Q: The target is a tail assembly protein from an unclassified Sextaecvirus: MARKKQITIKLEDAQGEVKEYKAGKIMARTTRDAMKMYSQFEQVDEKGNPVLSEVEQIDLMIELVADSIFRREDEVTYDSILDGVESDKLTDVLQECIMNAMGISEEDVKEVEEGK

The starting antibody Fv, numbered sequentially along each chain, is: VH: QVQLQESGPGLVKPSETLSLTCTVSGGSISDDVGQYGWIRQPPGKGLEWIGSIYNSGSTNYNPSLKSRVTISVDTSKNQFSLKMNSMTAADTAVYYCARGTGKKTDDGKIYRRSEFAYWGQGTLVTVSS VL: QSALTQPPSVSGAPGQRVAISCTGSSADGGKTFYIHWYQQLPRTAPKLLIYGINKRPSGVPDRFSGSQSGTSASLVITGLQPEDEADYFCQSRPFFSTEKVFGTGTKVTVL

Predicted complex (target, then binder):
Amino acid sequence: MARKKQITIKLEDAQGEVKEYKAGKIMARTTRDAMKMYSQFEQVDEKGNPVLSEVEQIDLMIELVADSIFRREDEVTYDSILDGVESDKLTDVLQECIMNAMGISEEDVKEVEEGK
Amino acid sequence: QVQLQESGPGLVKPSETLSLTCTVSGGSISDDVGQYGWIRQPPGKGLEWIGSIYNSGSTNYNPSLKSRVTISVDTSKNQFSLKMNSMTAADTAVYYCARGTGKKTDDGKIYRRSEFAYWGQGTLVTVSS
Amino acid sequence: QSALTQPPSVSGAPGQRVAISCTGSSADGGKTFYIHWYQQLPRTAPKLLIYGINKRPSGVPDRFSGSQSGTSASLVITGLQPEDEADYFCQSRPFFSTEKVFGTGTKVTVL
């Protein structure tokens, strides 16, 4: 069964309430922008160190999630993600959203059998 | 086609220094912005990254091994080398050299792959008295 | 921490589907990002099988596929063949760190 995985994010608001948001349909622009972002993360200086700092990489991930993946959810913003996700879970939450949007989760893998 | 071949002693006494060399053919280290790495595998166990060197001579090491590892490059011989001090029986392993590719764009930006696309055949190093 | 955990072994009959998990920890600030996979046939060097989560180098059959969700990745082999009997290792793609971390390895047995 080839079902697209629903992309969601859970954010805790200022009152401590956890709300779940669902992304709309993921268009090719979002997938392309994610691929370009990850290409930038591969960029290194001549000593082999990443050109983008950890904070810069995290900021690009948050911006992609907020502005592209959840573009139709007004309450999913750069600030609401930073304020609503526990610090030790932020990278995993961002990675899951972005990987699902690129169609590379097990549930989003295009099945050759179904395409026949 | 790029090929890598490890060379060095197969037997090292405890407390002595291991010295291995990887010879690269079918490509030039000095022209390559990728990484050249050393990975080891104890018999029947998994892979452990030791460290990598770039054509610039800059290195990155596994933090758990950093205090006793030195990787160097000799671009005139198209070789890179591993030295590991204070060898013990736990260091008995097959040692592989490997290469990850890289790209330099027309505007001077460098992109390096973290995977190792090319591997040597490996050389067994036994640490025994 | 800083380790990629894989099941020690999986098995399947020819033609079956097997899946190998690779699970990292995010405790070190996301050191596990893109996952690569290697196949190691008996008494041979590792061979790059999947890079960048789901990309296959030239010559790797399309019955091998990869996926990733967060710090957890999976390698899937469909249509299992006798020559697929090997050890399989995942490796993290570093982007917050210069470390390169291999998984604990999975032996695939073809019954």
């Amino acid at each position: 069964m080839a079902r697209k995985k629903q992309i969601t994010i859970k954010l805790e608001d200022a009152q401590g309430e956890v709300k779940e948001y669902k992304a709309g349909k993921i268009m090719a622009r979002t997938t392309r922008d994610a691929m370009k972002m990850y290409s930038q993360f591969e960029q290194v200086d001549e000593k082999g160190n990443p050109v983008l700092s950890e904070v810069e990489q995290i900021d690009l991930m948050i911006e992609l999630v907020a502005d592209s993946i959840f573009r139709r959810e007004d309450e999913v913003t750069y600030d609401s993600i930073l304020d609503g996700v526990e610090s030790d879970k932020l990278t995993d939450v961002l990675q899951e959203c972005i990987m699902n949007a690129m169609g590379i989760s097990e549930e989003d893998v295009k099945e050759v059998e179904e395409g026949k | 086609q790029v090929q890598l071949q490890e060379s060095g002693p197969g037997l090292v006494k405890p407390s002595e220094t291991l010295s291995l060399t990887c010879t690269v053919s079918g490509g030039s280290i000095s022209d390559d912005v990728g990484q050249y790495g050393w990975i080891r595998q104890p018999p029947g166990k998994g892979l452990e990254w030791i460290g990598s060197i770039y054509n610039s001579g800059s290195t990155n090491y596994n933090p758990s091994l950093k205090s006793r590892v030195t990787i160097s490059v000799d671009t005139s011989k198209n070789q890179f080398s591993l030295k590991m001090n204070s060898m013990t029986a736990a260091d008995t392993a097959v040692y592989y050299c490997a290469r990850g590719t890289g790209k330099k764009t027309d505007d001077g930006k460098i992109y390096r792959r973290s995977e190792f696309a090319y591997w040597g055949q490996g050389t067994l190093v036994t640490v025994s008295s | 921490q800083s380790a990629l955990t894989q099941p020690p072994s999986v098995s399947g009959a020819p033609g079956q589907r097997v899946a190998i998990s690779c699970t990292g920890s995010s405790a070190d600030g996301g050191k596990t990002f893109y996952i690569h996979w290697y196949q190691q046939l008996p008494r041979t060097a590792p061979k790059l099988l999947i890079y960048g989560i789901n990309k296959r180098p030239s010559g790797v059959p399309d019955r091998f596929s990869g996926s990733q969700s967060g710090t957890s990745a999976s390698l899937v082999i469909t249509g299992l063949q006798p020559e697929d009997e090997a050890d399989y290792f995942c490796q993290s793609r570093p982007f917050f760190s210069t470390e390169k971390v291999f998984g604990t390895g999975t032996k695939v047995t073809v019954l």

All structures and binding effects here, however plausible, are computed rather than measured.

The first round makes heavy Y54→H and S58→Y with light F33→I and R93→K. True or false: this variant and the starting baseline bind about equally?

A: False; it is predicted to bind worse. In CDR-H2, the smaller histidine keeps target G48 but loses K47, which heavy Y58 touches as the serine did. In CDR-L1, I33 stays on target Y38 and F41 and adds a backbone hydrogen bond to Q95, while neighboring light Y34 loses M99. Light 93 only grazes the target either way. The lost packing may matter, but no single substitution can be blamed.

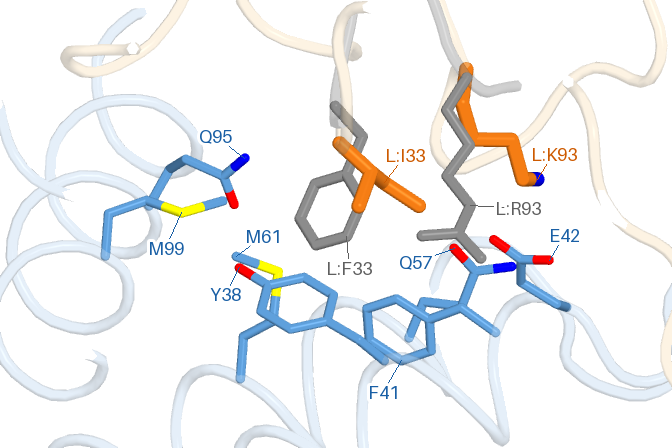
Light F33→I and R93→K near target Y38, F41 and E42, with old side chains gray, new ones orange and target residues blue. Only one of the repeated predictions is pictured each time, with dashes for its possible hydrogen bonds; the description keeps to bonds found in a majority of the models.

Q: Does heavy I110→Y weaken or strengthen the grip?

A: It weakens the predicted grip. This CDR-H3 residue lies against a target loop, bonding backbone to backbone with V44 and packing on V44 and E46. Tyrosine keeps all that and adds D45, so the contacts don't explain the decline. Perhaps a compact, branched side chain fits better.

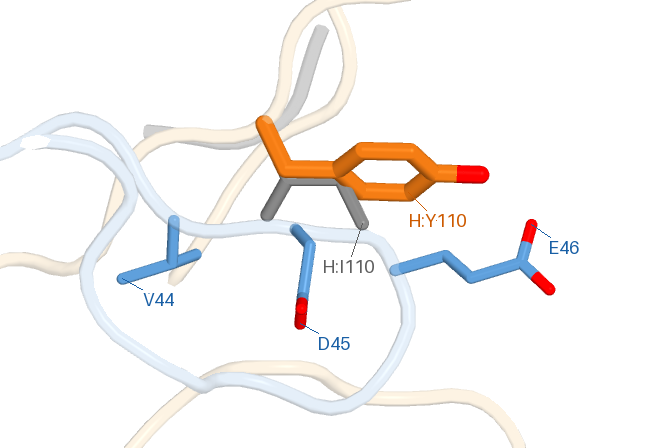
Heavy I110→Y beside target V44, D45 and E46.

Q: Do light F95→V and F96→W reduce affinity?

A: Yes, predicted affinity falls. In CDR-L3, valine gives up the phenylalanine's contact with target F41 and only skims Q57 and Q95. Tryptophan retains target E54, Q57 and I58 and reaches T91. Lost hydrophobic packing or added bulk could be responsible.

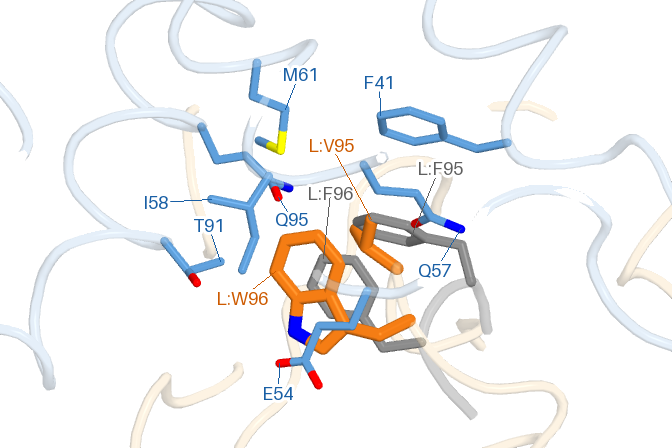
Light F95→V and F96→W near target F41, E54, Q57 and I58.

Q: How does a variant with heavy I110→G and light I53→L compare with the baseline?

A: It is predicted to bind far more weakly. Heavy I110 rested on target V44 and E46, and light I53, in CDR-L2, on M99 and I104. The variant cannot be placed reliably, so its contacts are unknown. Glycine removes a side chain and may loosen the loop, though leucine's different branching could also contribute.

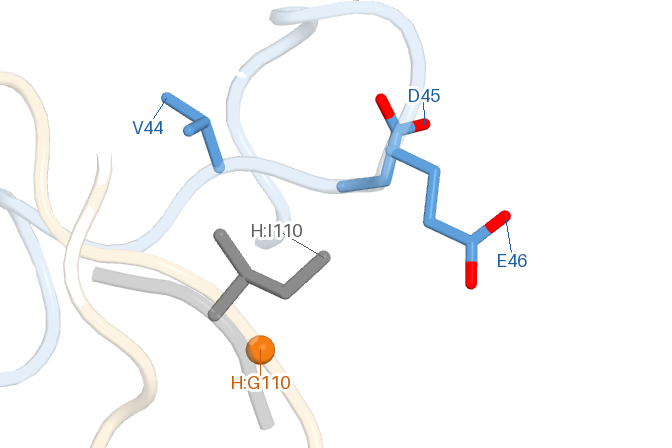
Heavy I110→G with target V44, D45 and E46.

Q: What does light K31→S do to binding?

A: It enhances predicted binding and becomes the baseline. The CDR-L1 lysine had no lasting contact. Serine packs on target T91 and hydrogen-bonds to D92 and Q95, and light A19 picks up target V112. A short hydroxyl side chain apparently suits this polar helix face better than a long, flexible one, even with an acidic residue nearby.

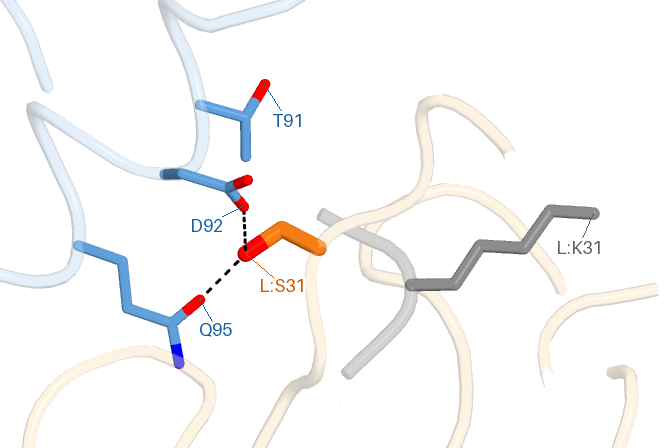
Light K31→S beside target T91, D92 and Q95, with the old binder laid onto the new pose.

Q: Next come heavy K109→N and light T32→V, F95→L and T98→Q. Is it true that binding stays about equal?

A: No, the variant is predicted to bind better, and the whole set carries forward. In CDR-H3, asparagine adds a hydrogen bond to the existing packing on target Q43, as suits a pair of amides. Light V32 preserves the backbone bond to target Q95. Light L95 keeps M61 and Q95 but leaves Y38, F41 and T91, and light Q98 eases off P50.

The binder also repositions: light S31 gains a backbone bond to target D92, and light A19 loses V112. The new bonds may outweigh the lost packing, but credit belongs to the group.

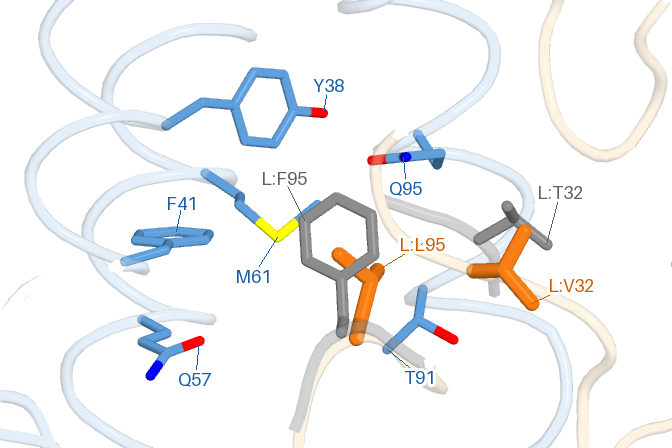
Light F95→L and T32→V near target Y38, F41, M61 and Q95.

Q: Do heavy S56→R and light F96→K tighten or loosen the hold?

A: They loosen it greatly in the prediction. Heavy R56 forms a salt bridge with target E46, which serine scarcely reached, and light R93 gains one with E42. But light F96 covered target E54, Q57, I58, M61 and T91, whereas lysine keeps only E54. Heavy N109 and light L95 lose packing too. The salt bridges seemingly cannot repay the loss of a ring on that partly hydrophobic patch.

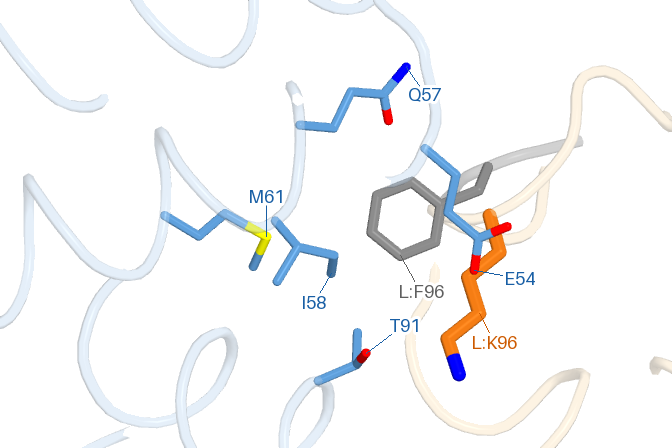
Light F96→K near target E54, Q57, I58, M61 and T91.

Q: Is affinity lower with heavy S58→Y, N109→A and Y111→Q plus light S31→M?

A: Yes, computed affinity drops sharply, and the pose moves. Heavy Y58 loses the serine's backbone-directed bond and packing at target K47, and heavy A109 cannot hydrogen-bond to Q43. Light M31 packs on target T91, D92 and Q95 without bonding to D92. Heavy Q111 trades packing on S39 and Q43 for bonds to S39 and E42. Losing several small polar anchors together is a plausible cause.

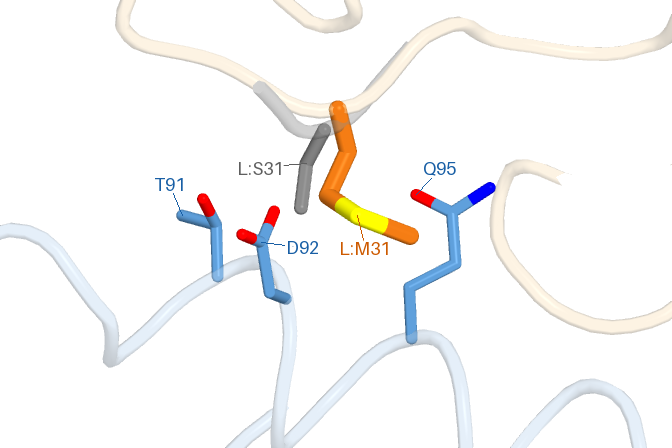
Light S31→M beside target T91, D92 and Q95.

Q: Describe binding with light F33→V and L95→Y.

A: It is predicted to be much weaker than the baseline's. Light F33 spanned target Y38, F41 and E42; valine reaches only Y38. Light Y95 keeps M61 and exchanges Q95 for F41 and T91, while light F96 loses T91 and light S31 its backbone bond to D92. The valine may be too small, or the tyrosine may crowd its neighbors.

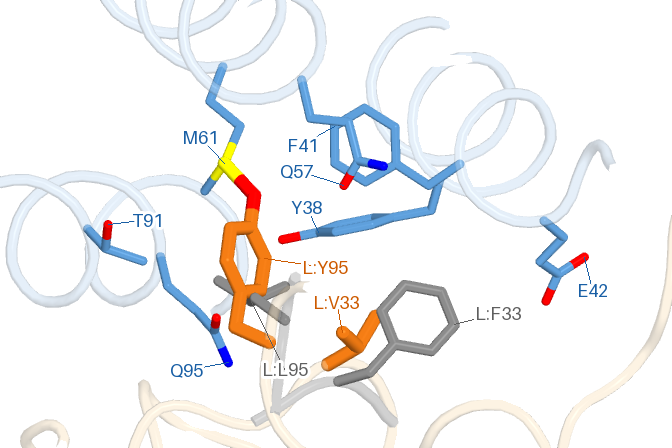
Light F33→V and L95→Y near target Y38, F41, M61 and T91.

Q: What is the effect of heavy S56→T?

A: Predicted binding is essentially unchanged, so serine stays. It brushes target E46 and K47, and threonine brushes only E46. An extra methyl probably matters little at this edge of the interface.

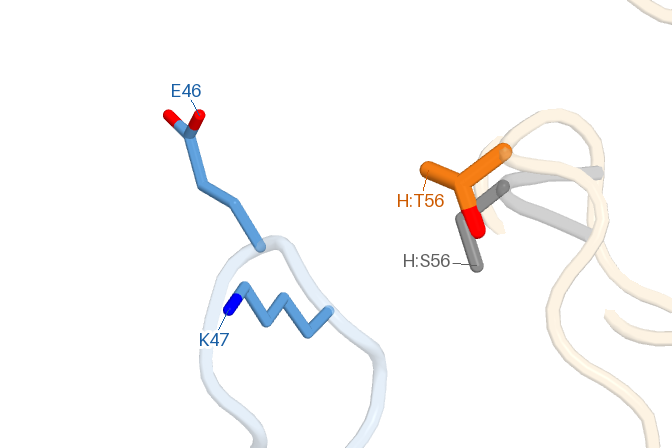
Heavy S56→T near target E46 and K47.

Q: True or false: heavy V33→L and R112→F with light G30→E and Y34→L bind about as well as the baseline?

A: False; predicted binding is far worse. Heavy F112 still packs on target V44 but loses the backbone pairing with E42, and heavy Y111 comes off S39 and Q43. Light L34 keeps target Y38 but not M99 or M102. Light E30 puts a negative charge near target D92, possibly a repulsion, and light S31's backbone bond moves from D92 to T91. Heavy 33, in CDR-H1, makes no stable contact in either form. Disruption of both CDR-H3 and CDR-L1 likely outweighs a little new packing elsewhere.

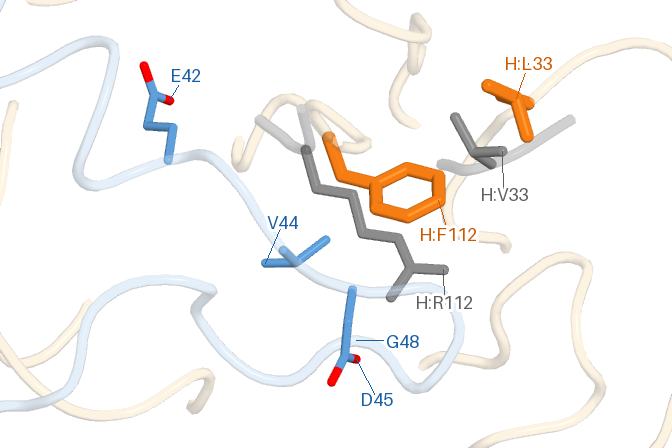
Heavy R112→F and V33→L with target E42, V44, D45 and G48.

Q: Do heavy R113→Y and light S31→P, V32→S and N54→M strengthen or weaken the grip?

A: They are predicted to weaken it. Proline lacks both a hydroxyl and a backbone NH, and light 31's bonds to target D92 vanish. The backbone bond to Q95 passes from light 32 to 31. As the pose shifts, heavy N109 leaves target Q43, and light F33 swaps F41 for M99 and M102. Heavy 113 and light 54 are marginal before and after, so the CDR-L1 substitutions are the likelier cause.

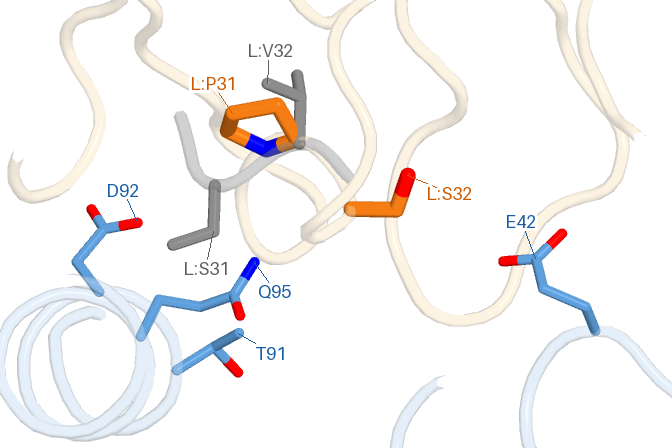
Light S31→P and V32→S near target T91, D92 and Q95.

Q: Do heavy S58→T and light F33→Y cost any affinity?

A: No, predicted affinity holds steady, and the baseline stays. Threonine retains a hydroxyl and reproduces serine's contacts with target K47. Tyrosine still packs on target Y38 and E42, adding hydrogen bonds to E42 and the Y38 backbone, but loses F41. Those changes may cancel.

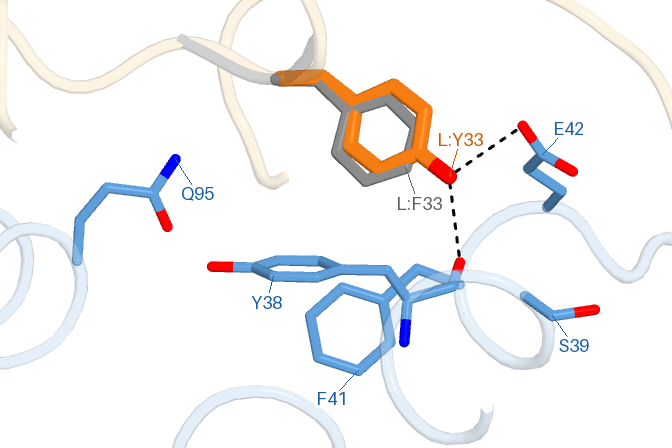
Light F33→Y near target Y38, F41 and E42.

Q: How does binding compare after heavy R113→S and light Y34→F?

A: It is predicted to be tighter, and both join the baseline. Heavy 113 only grazes target E42 as arginine or serine. Light F34 keeps target Y38 and M99 and loses M102. With nothing gained, the contacts don't account for the improvement.

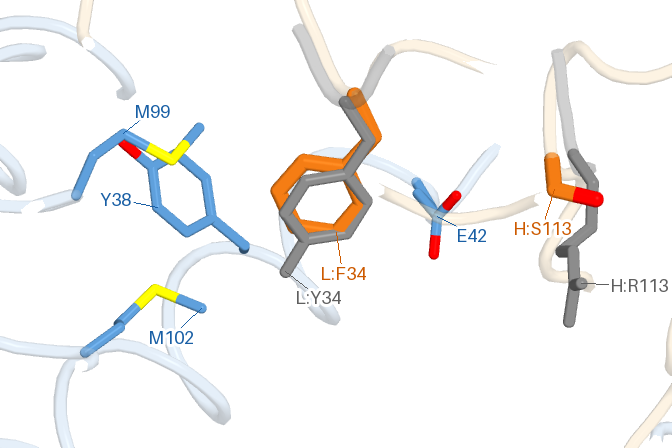
Light Y34→F and heavy R113→S near target Y38, E42, M99 and M102.

Q: Explain what heavy Y111→I and light F96→W do.

A: They severely impair predicted binding. Heavy I111 keeps target Q43 but loses S39. Nearby, heavy N109 loses its bond to Q43, heavy S56 its bond to the E46 backbone, and heavy S58 its packing on K47. Light W96 retains E54, Q57 and I58 but drops T91. The tyrosine may help seat the heavy chain, although tryptophan has now appeared in both this and an earlier weaker variant.

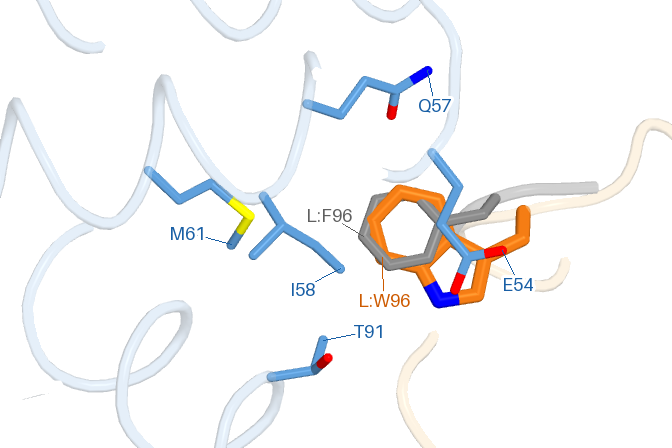
Light F96→W beside target E54, Q57, I58 and T91.

Q: True or false: light F34→Y binds about as well as the baseline?

A: True, by prediction, so phenylalanine stays. Tyrosine regains target M102 alongside Y38 and M99, without clear benefit. Since undoing this substitution changes so little, heavy R113→S probably supplied the earlier gain, perhaps by removing a long side chain that was doing little.

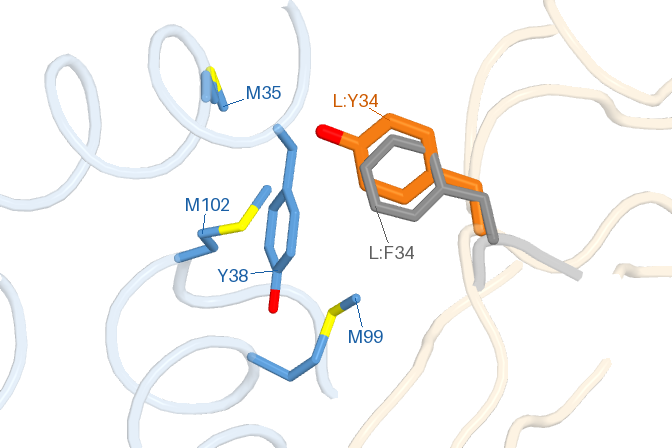
Light F34→Y near target Y38, M99 and M102.

Q: Which design is best overall?

A: The one carrying heavy K109→N and R113→S with light K31→S, T32→V, Y34→F, F95→L and T98→Q. It is predicted to bind far better than the start, with a confidently modelled interface: VH: QVQLQESGPGLVKPSETLSLTCTVSGGSISDDVGQYGWIRQPPGKGLEWIGSIYNSGSTNYNPSLKSRVTISVDTSKNQFSLKMNSMTAADTAVYYCARGTGKKTDDGNIYRSSEFAYWGQGTLVTVSS VL: QSALTQPPSVSGAPGQRVAISCTGSSADGGSVFFIHWYQQLPRTAPKLLIYGINKRPSGVPDRFSGSQSGTSASLVITGLQPEDEADYFCQSRPLFSQEKVFGTGTKVTVL

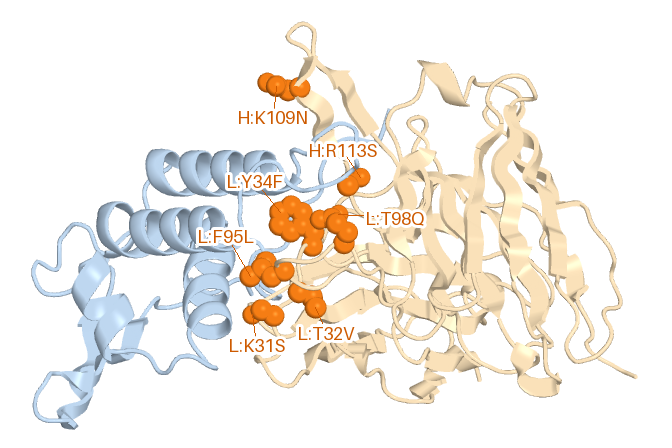
The whole final complex, with the target pale blue, the binder pale orange and side chains that differ from the start as orange spheres.

Q: What does this target want from a binder?

A: The predictions favor small polar residues at close hydrogen-bonding sites, most clearly light S31 against target D92 and Q95. Heavy N109 at target Q43 and serine or threonine at heavy 56 and 58 fit that pattern. CDR-H3 should keep its backbone pairing with target E42 and V44, with heavy I110, Y111 and R112 in place and apparently serine at 113.

On the helices, they favor phenylalanine or tyrosine at light 33 and 34 around target Y38, leucine at light 95 on M61, and phenylalanine at light 96 on E54, Q57 and I58. Light I53 covers target M99 and I104, while CDR-L2 and the light framework also meet the target's acidic tail, though those tail contacts go untested.

The predictions argue against tyrosine at heavy 110. Less certainly, since these come in combinations, they disfavor replacing the interface rings with aliphatic or charged residues, enlarging light 96, and putting methionine or proline at light 31. Extra contacts or salt bridges alone do not ensure better predicted binding.